User: One leucine on the target seems to sit in the middle of everything this binder does. The target is IbpA, an HSP20 family molecular chaperone from Bacillus, perhaps shown here as a single domain. The binder is a small protein of 63 residues. These are the two chains.
Target sequence: MVHGKKEQLLKVDDIERWLENYFLDPLTSYLDEAAFRIDLFETAEEYIIEALLPAYRLQDIEIILETNNISIRVSKGSSEHNRKQRNIPFPFPVIEHEVTAAFHDEVLEVFIAKNKLCAGIIRKVLIVQ
Starting binder: MTKKEELLESYLKNYDKLQERFDRKYAGYPPEEREKIWREASLKLFRQFQYLWRRIEEEEAKQ

Co-folded model of the target and the binder:
């Protein structure tokens, strides 16, 4: 068994399954209503998470990048009841990818570069406006 | 083929592929629940198409 080829095939198969599961999973639609809507897009160069955050400001938003997960957290005020969060799991170590974010017109975009890699540390993602 | 034509072709193929998987996964569900799940799934796929279409328009406008 060629180790590198098996890993490559499993990764591609995992990515296809991940995207199809996102589209078909009714839990995603439930969470869109319970917290806030996200959409997941793919281009040739990037994965993109779009989050609709009406009535939130830049300081209300936090993005945390972990090994295989991106968390988008929003809050208003100091009440724990006003905190909402979405977790977006990835079938690859997204922590090793370049991740940037922009917030404008009440829409958060998180850009995950497919082919730009970086040192994989748990971090908050800078959000530009 | 133009980038928009390629995108449309990809969307139509992905729509058929998603529907085939949907039909297998939810075959035993009540018809009303199946319809709701498919409507939401196909809407997500259509929003992906719309997003990519706008990205192409933006790139073409820079030229």
């Amino acid at each position: 068994m060629v180790h590198g080829k098996k890993e490559q095939l499993l990764k591609v198969d995992d990515i296809e399954r991940w995207l199809e599961n996102y589209f078909l999973d009714p839990l995603t639609s439930y969470l869109d209503e319970a917290a806030f809507r996200i959409d997941l897009f793919e281009t040739a160069e990037e994965y993109i998470i779009e989050a609709l955050l009406p009535a939130y400001r830049l300081q209300d938003i936090e993005i945390i990048l972990e090994t295989n997960n991106i968390s988008i957290r929003v809050s208003k005020g100091s009440s724990e009841h006003n905190r909402k969060q979405r977790n977006i799991p990835f079938p690859f170590p997204v922590i090793e990818h370049e991740v940037t974010a922009a917030f404008h017109d009440e829409v958060l975009e998180v850009f995950i570069a497919k082919n730009k890699l970086c040192a994989g540390i748990i971090r908050k993602v800078l959000i530009v406006q | 083929m133009t980038k928009k034509e390629e995108l449309l072709e990809s969307y139509l193929k992905n729509y058929d592929k998603l529907q085939e998987r949907f039909d297998r996964k939810y075959a035993g569900y009540p018809p009303e629940e199946r319809e709701k799940i498919w409507r939401e799934a196909s809407l997500k796929l259509f929003r992906q198409f719309q997003y990519l279409w706008r990205r192409i328009e933006e790139e073409e406008a820079k030229q």
The leucine I mean is the target's Leu24. What surrounds it?

Reply: In the starting model, four binder residues reach it. Leu18 and Phe22, on the binder's first helix, and Ala41, on its second, lie against its side chain, while Tyr26 hydrogen-bonds to its backbone. Farther along the second helix, the binder meets target strands that mix charged residues, such as Arg37, Asp39 and Glu46, with greasy ones, such as Phe41 and Ile48. Every structure and every binding outcome we discuss is computed by a model; none is a laboratory measurement. Each trial makes one change to the template, meaning the best design so far.

User: Start near the far end of the second helix. Trial 1 makes Arg55Trp, a charged side chain for a large aromatic one. How does it do?

Reply: It is a much poorer predicted binder, so the template keeps Arg55. That arginine forms a salt bridge with the target's Glu46. Trp55 finds no steady partner on the target, and the binder's Arg47 also loses its contact with Asp39. A likely reason is that tryptophan carries no charge to answer the glutamate.

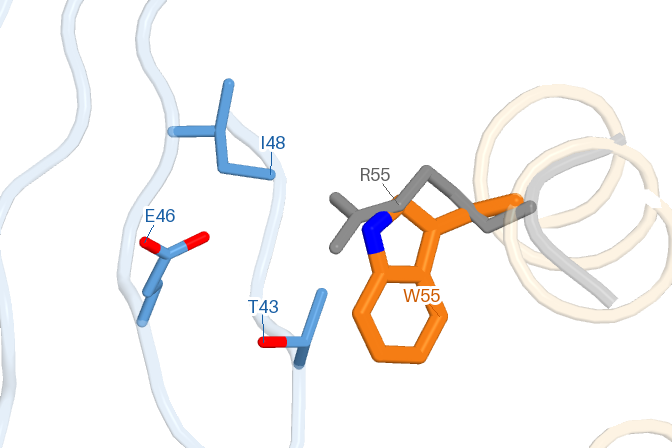
Arg55Trp beside the target's Thr43, Glu46 and Ile48, with the old side chain gray, the new one orange and the target residues blue. Dashes in these pictures mark polar contacts in a single prediction; the text goes by what most predictions agree on, which may be fewer bonds.

User: Trial 2 goes to the first helix, near the target's Asn21: Lys25Arg. The positive charge stays and the head group changes. Does that matter?

Reply: In the prediction, yes: the variant comes out ahead, and Arg25 joins the template. Lys25 has only a faint contact with Asn21. Arg25 hydrogen-bonds to Asn21 and also lies against Leu24. Arginine's broader polar head may simply have more ways to bond here. There is a cost elsewhere, as the binder's Lys44 drops its hydrogen bond to Ser29.

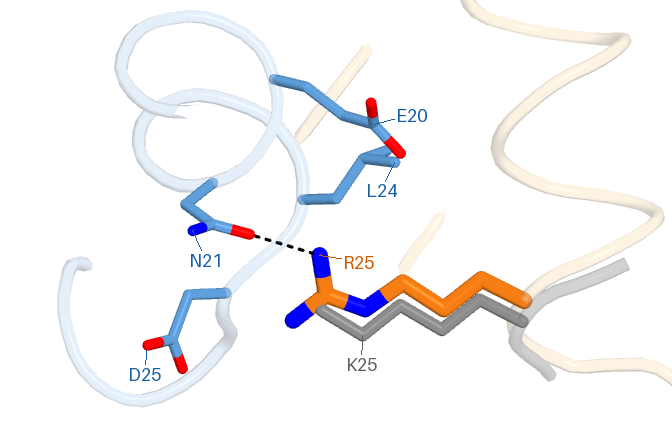
Lys25Arg, with the target's Asn21 and Leu24 nearby.

User: Trial 3 is Arg47Ile, in the middle of the second helix, facing the target's Arg37 and Asp39. One of those matches arginine's charge and the other opposes it. What happens with a greasy side chain?

Reply: The result is a large predicted loss, and Arg47 stays. Despite sitting near the like-charged Arg37, Arg47 rests against both residues and forms a salt bridge with Asp39. Ile47 touches Phe41 instead. Lys44 shifts too, regaining Ser29 but losing its hydrogen bond to the backbone of Tyr22. The probable problem is that isoleucine leaves Asp39's charge unanswered.

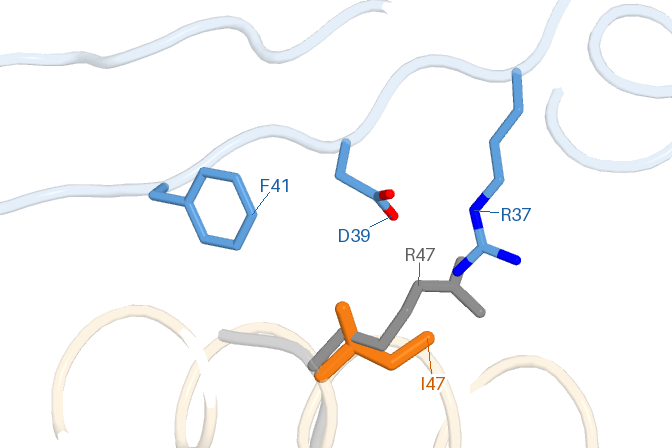
Arg47Ile among the target's Arg37, Asp39 and Phe41.

User: Trial 4 turns to Lys44, on the same helix, over the end of the target's Tyr22-Phe23-Leu24 stretch. The change is Lys44Val: shorter and uncharged.

Reply: This one falls far behind the template, which keeps its lysine. Lys44 hydrogen-bonds to the backbone of Tyr22 and Phe23 and lies along Tyr22, Phe23 and Thr28. For the valine variant the model settles on no trustworthy placement, so there are no new contacts to read. Valine's side chain cannot form hydrogen bonds, which fits the loss without proving its cause.

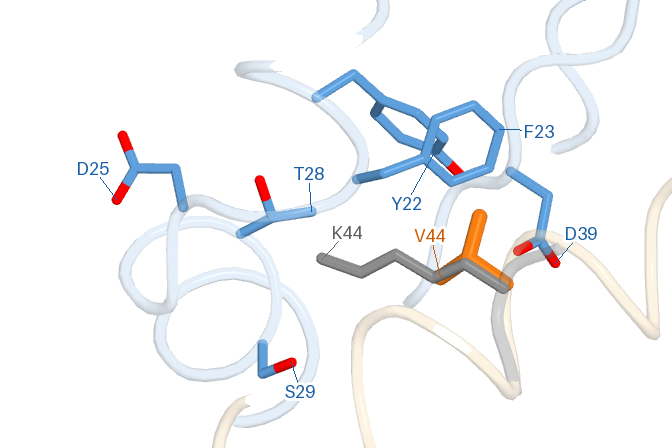
Lys44Val laid onto the earlier design's pose, near the target's Tyr22, Phe23 and Thr28.

User: Perhaps length is what counts. Trial 5 tries Lys44Leu, which is longer than valine and still greasy.

Reply: It is also a much poorer predicted binder. This time the model does place the side chain: Leu44 keeps contact with Phe23 but loses Tyr22, Thr28 and both backbone hydrogen bonds. A new salt bridge between the binder's Lys17 and the target's Glu16 doesn't make up for that. Greasy contact alone seems not to replace lysine's polar bonds, and Lys44 remains.

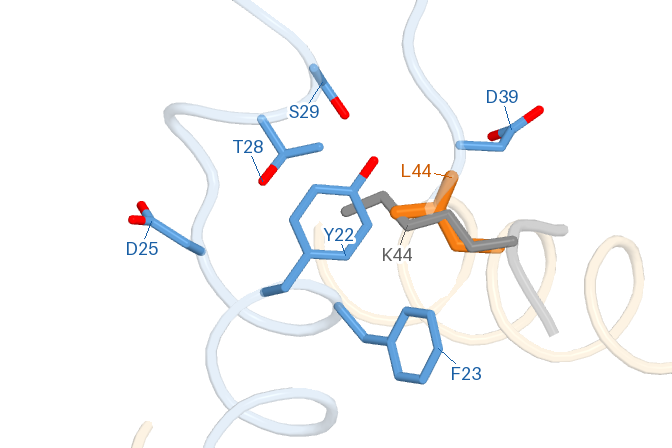
Lys44Leu by the target's Tyr22, Phe23 and Thr28.

User: Trial 6 returns to the first helix and to Leu24, with Phe22Ile. Both side chains are greasy, but only one is aromatic.

Reply: The isoleucine version drops well behind in the prediction, so Phe22 is retained. Both side chains touch Leu24, so the direct contact survives. The neighbors change: Tyr26 now lies against Leu24 and Pro26, while Leu18 lets go of Phe23 and Leu24. Isoleucine is smaller and lacks the flat ring, which may unsettle how the helix sits, though the contacts don't fully explain so large a loss.

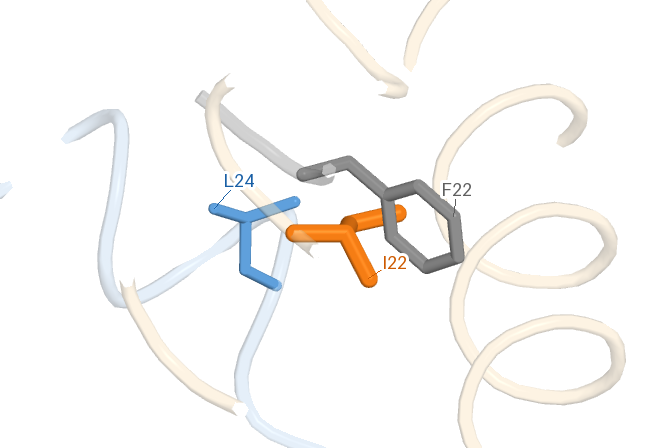
Phe22Ile against the target's Leu24.

User: Trial 7 is Lys44His. Unlike valine or leucine, histidine can hydrogen-bond. Is that enough?

Reply: Not according to the model, which puts it far behind the template. His44 touches Phe23 and Thr28 and gains a hydrogen bond to Asp39, but gives up Tyr22 and the backbone bonds there. Around it, Leu18 and Glu40 gain contacts with Glu20 and Ser29, Arg21 comes close to the like-charged Arg17 of the target, and Arg25 loses Leu24. Histidine is shorter than lysine, so it may not serve the same partners. The template still has Lys44.

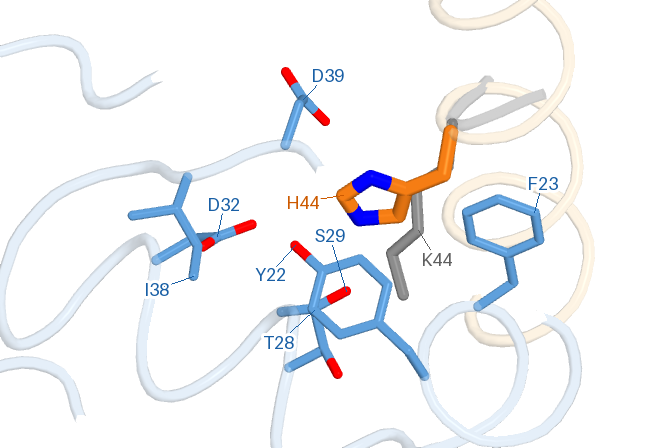
Lys44His, with the target's Tyr22, Phe23, Thr28 and Asp39.

User: Trial 8 trims the neighboring residue, which faces the target's Phe23: Leu45Ala.

Reply: That gives a plain predicted loss, though not one of the large ones. Leu45 sits snugly against Phe23, whereas Ala45 only grazes it. The simplest reading is that alanine is too small to cover the ring. Leu45 stays in place.

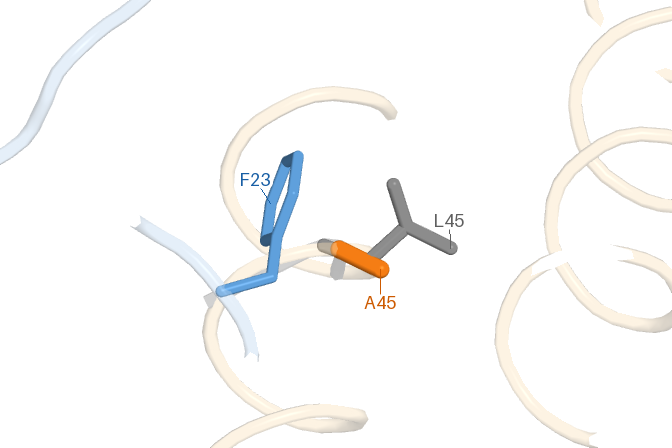
Leu45Ala facing the target's Phe23.

User: Trial 9 is a gentler trim, near the start of the second helix: Ile37Val, close to Leu24 and Pro26.

Reply: It comes out behind, again plainly rather than hugely. Ile37 has only light contact with Leu24 and Pro26, and Val37 keeps just the light touch on Leu24. Lys44 also loses its contact with Thr28. The smaller side chain probably covers a little less of the greasy surface, but with contacts this faint the explanation is tentative. The template holds on to Ile37.

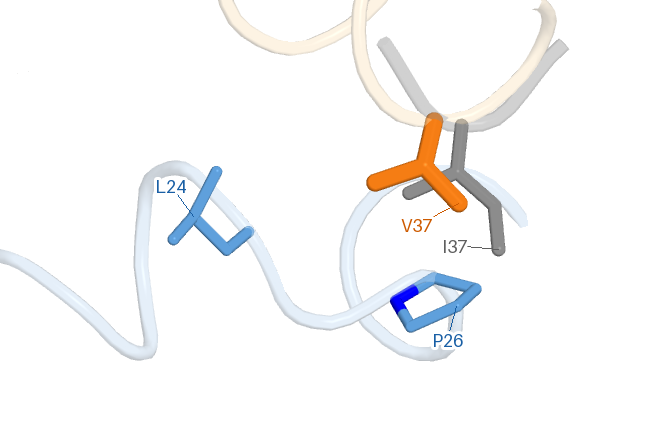
Ile37Val beside the target's Leu24 and Pro26.

User: Trial 10 is Gln48Glu, next to the target's Phe41 and Glu42. The size is nearly the same, but a negative charge appears close to an acidic residue.

Reply: The glutamate version is a better predicted binder, and Glu48 is carried forward alongside Arg25. Gln48 rests on Phe41. Glu48 does the same and adds a hydrogen bond to the backbone of Glu42, so it bonds to the chain rather than to that residue's acidic group. The added bond is the likeliest source of the gain, even though Lys44 loses contact with Thr28.

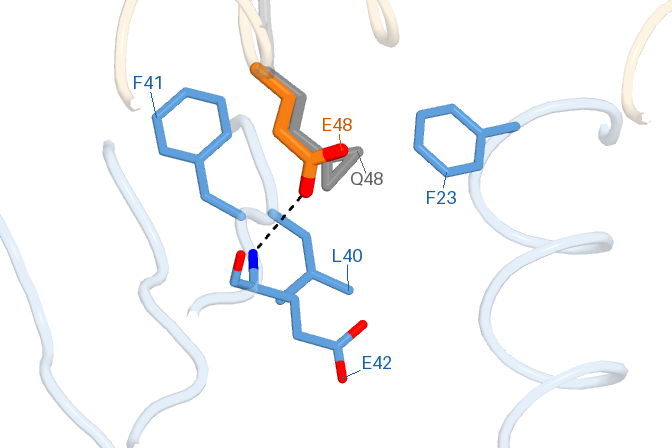
Gln48Glu near the target's Phe41 and Glu42.

User: Trial 11 goes back to position 47 and reverses its charge: Arg47Glu. Could it pair with the target's Arg37 instead?

Reply: The prediction shows no such benefit; the variant is far poorer than the template. Arg47 still has its salt bridge with Asp39 and its contact with Arg37. With Glu47 the model offers no reliable placement, so a pairing with Arg37 can be neither seen nor ruled out. Negative charge facing Asp39 should repel, which is a reasonable guess at the trouble. Arg47 remains.

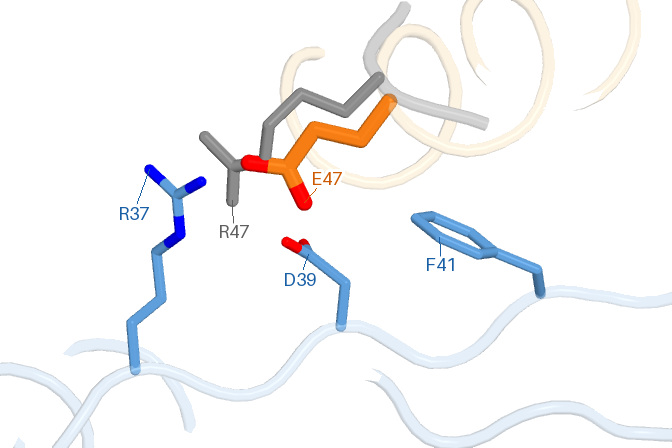
Arg47Glu laid onto the earlier design's pose, near the target's Arg37 and Asp39.

User: Trial 12 tests an aromatic side chain that still has a polar end: Lys44Tyr.

Reply: It lands far behind, and Lys44 survives another trial. In the current template, Lys44 hydrogen-bonds to the backbone of Tyr22 and to Thr28, and touches Tyr22 and Phe23. The model finds no dependable position for the tyrosine variant. Tyrosine is bulkier and carries no positive charge, so it may fit poorly here, but no contacts are available to confirm that.

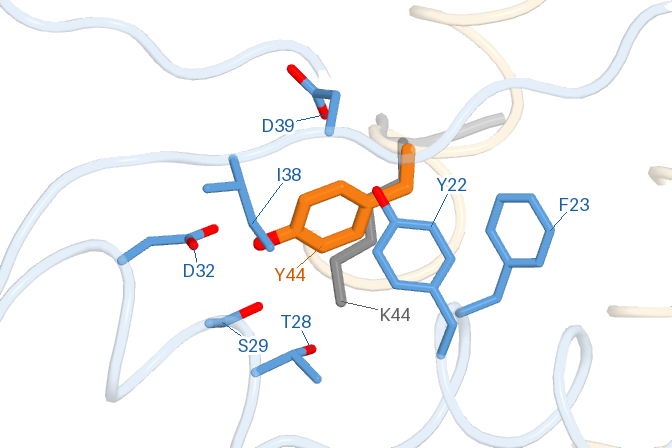
Lys44Tyr laid onto the earlier design's pose, near the target's Tyr22, Phe23 and Thr28.

User: Trial 13 is Glu40Asp, across from the target's Ser29. The charge is kept and the side chain is shorter.

Reply: The two are about level in the prediction, so the template is unchanged and keeps Glu40. Both residues hydrogen-bond to Ser29; Asp40 merely loses some side-chain contact with it. Lys44 regains Thr28 but loses the backbone of Tyr22. Keeping the acidic group, and with it the serine bond, probably explains the small effect.

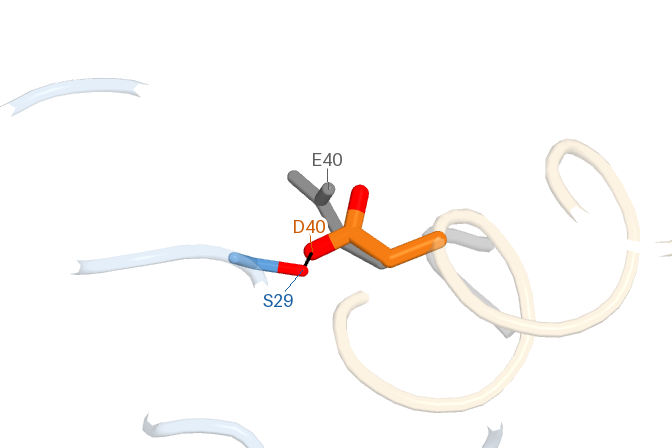
Glu40Asp opposite the target's Ser29.

User: Trial 14 puts an aromatic ring at position 47: Arg47Tyr. It might lie well against the target's Arg37.

Reply: It does touch Arg37, yet it is a much poorer predicted binder. What disappears is everything Arg47 does with Asp39, including the salt bridge. Lys44's renewed contact with Thr28 doesn't rescue the design. As with isoleucine, the neutral side chain seems unable to satisfy Asp39, and Arg47 is kept.

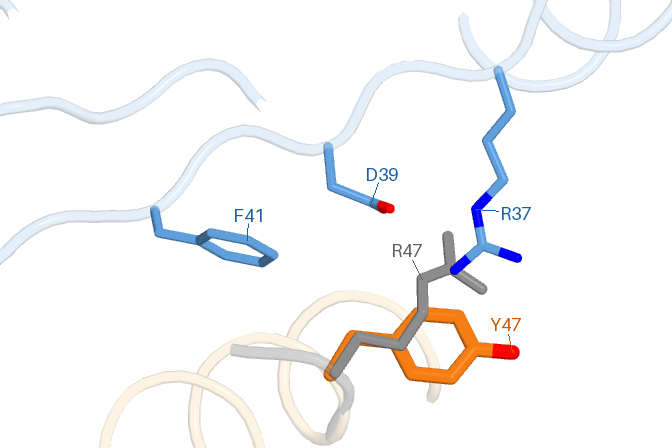
Arg47Tyr with the target's Arg37, Asp39 and Phe41.

User: Trial 15 revisits the carried-forward Glu48 with the opposite charge: Glu48Lys.

Reply: This brings a large predicted loss, so Glu48 stays. Lys48 still rests on Phe41 but lacks the hydrogen bond to the backbone of Glu42, while the binder's Ala41 gains contact with Leu24. The missing bond fits the direction of the result but not its size: Gln48 lacked that bond too, and trailed glutamate by less. Positive charge may be unwelcome here for reasons the contacts don't show.

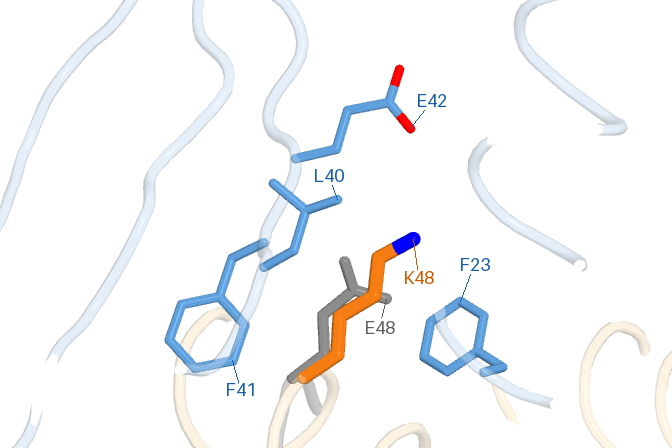
Glu48Lys near the target's Phe41 and Glu42.

User: Trial 16 repeats Arg47Ile, now that Arg25 and Glu48 are both in the template. Does the new background alter the answer?

Reply: No, the isoleucine again comes out far behind. Ile47 touches Phe41, as before, and the contacts with Arg37 and Asp39 are gone. This time no other contact changes are seen, which makes the loss of the Asp39 salt bridge a stronger suspect. Arg47 holds its place.

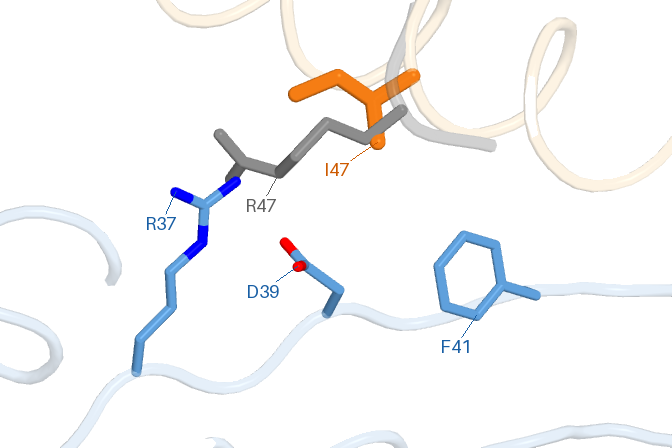
Arg47Ile in the updated template, with the target's Arg37, Asp39 and Phe41.

User: Trial 17 is Tyr26Phe, at the end of the first helix near Leu24. It removes a single hydroxyl group.

Reply: For so small an edit, the predicted loss is large, and Tyr26 remains. Tyr26 hydrogen-bonds to the backbone of Leu24, which phenylalanine's side chain cannot do. The model then docks the binder differently, with Phe26 against Phe41, Thr43 and Ile48. Losing the bond may free the binder to move, but with the whole pose altered, the cause can't be pinned on that bond alone.

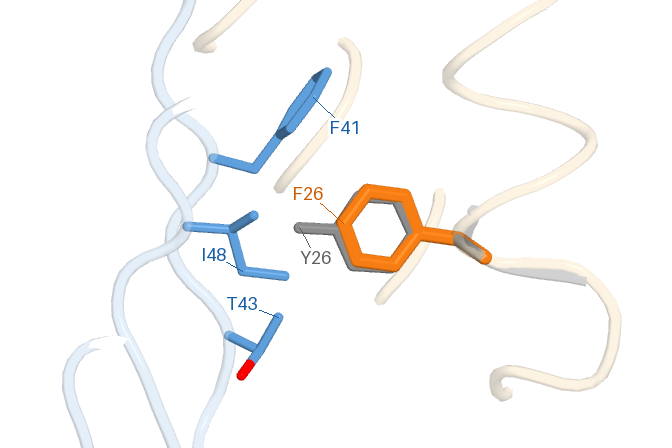
Tyr26Phe in its new pose, with the old binder laid on top, near the target's Phe41, Thr43 and Ile48.

User: Trial 18 is Glu48Asp. The charge stays, and the side chain is one carbon shorter.

Reply: The shorter acid is a far poorer predicted binder, leaving Glu48 in the template. Asp48 keeps no steady contact, losing both Phe41 and the backbone of Glu42. The pose shifts as well: Arg47 loses contact with Asp39, and Arg21 nears the target's Arg17. Asp48 is probably too short to reach what Glu48 reaches.

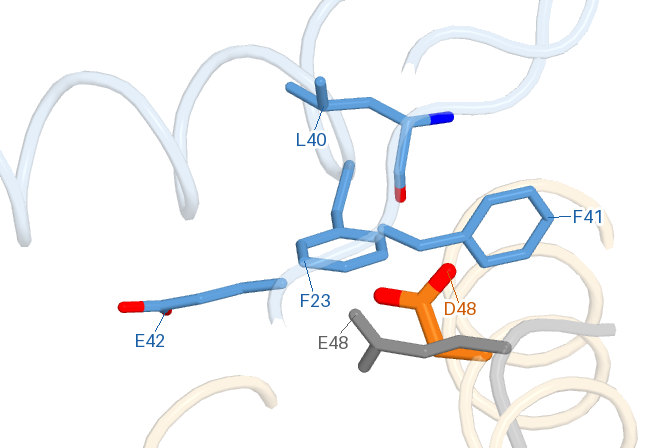
Glu48Asp near the target's Phe41 and Glu42.

User: Which design stands at the end?

Reply: It is the starting binder with two changes, Lys25Arg and Gln48Glu. Together they make it a far better predicted binder than the start, and the model is confident in its interface.
Final binder: MTKKEELLESYLKNYDKLQERFDRRYAGYPPEEREKIWREASLKLFREFQYLWRRIEEEEAKQ

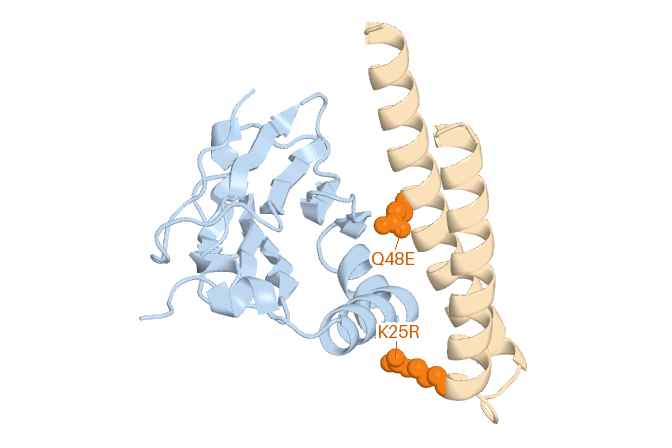
The whole final complex, with the target pale blue, the binder pale orange, and the side chains at positions 25 and 48 as orange spheres.

User: So what does this target want from a binder?

Reply: The predictions favor a greasy patch framed by well-placed polar groups. Around the target's Phe23 and Leu24, they favor Phe22 over isoleucine, Leu45 over alanine and, more modestly explained, Ile37 over valine. Leu18 also contacts this patch but is never itself changed.

The polar positions look more demanding. Position 44 wants lysine: valine, leucine, histidine and tyrosine all fall far behind. Position 47 wants arginine, whose salt bridge with Asp39 seems to outweigh the nearby Arg37; isoleucine, tyrosine and glutamate all lose heavily. Arg55 likewise suits Glu46 better than tryptophan does. Tyr26 needs its hydroxyl, and Arg25 improves on lysine beside Asn21.

Position 48 wants a negative charge at the right length: glutamate beats glutamine, lysine and aspartate. Position 40 is more forgiving, since glutamate and aspartate do about equally well opposite Ser29.

What to avoid, then, is trading a charged or hydrogen-bonding side chain for a greasy one just because a greasy residue lies nearby. Ile47 and Leu44 both find such contacts and still fall far behind. Shortening a side chain that already reaches its partner is also risky, though Glu40Asp shows that it isn't always costly.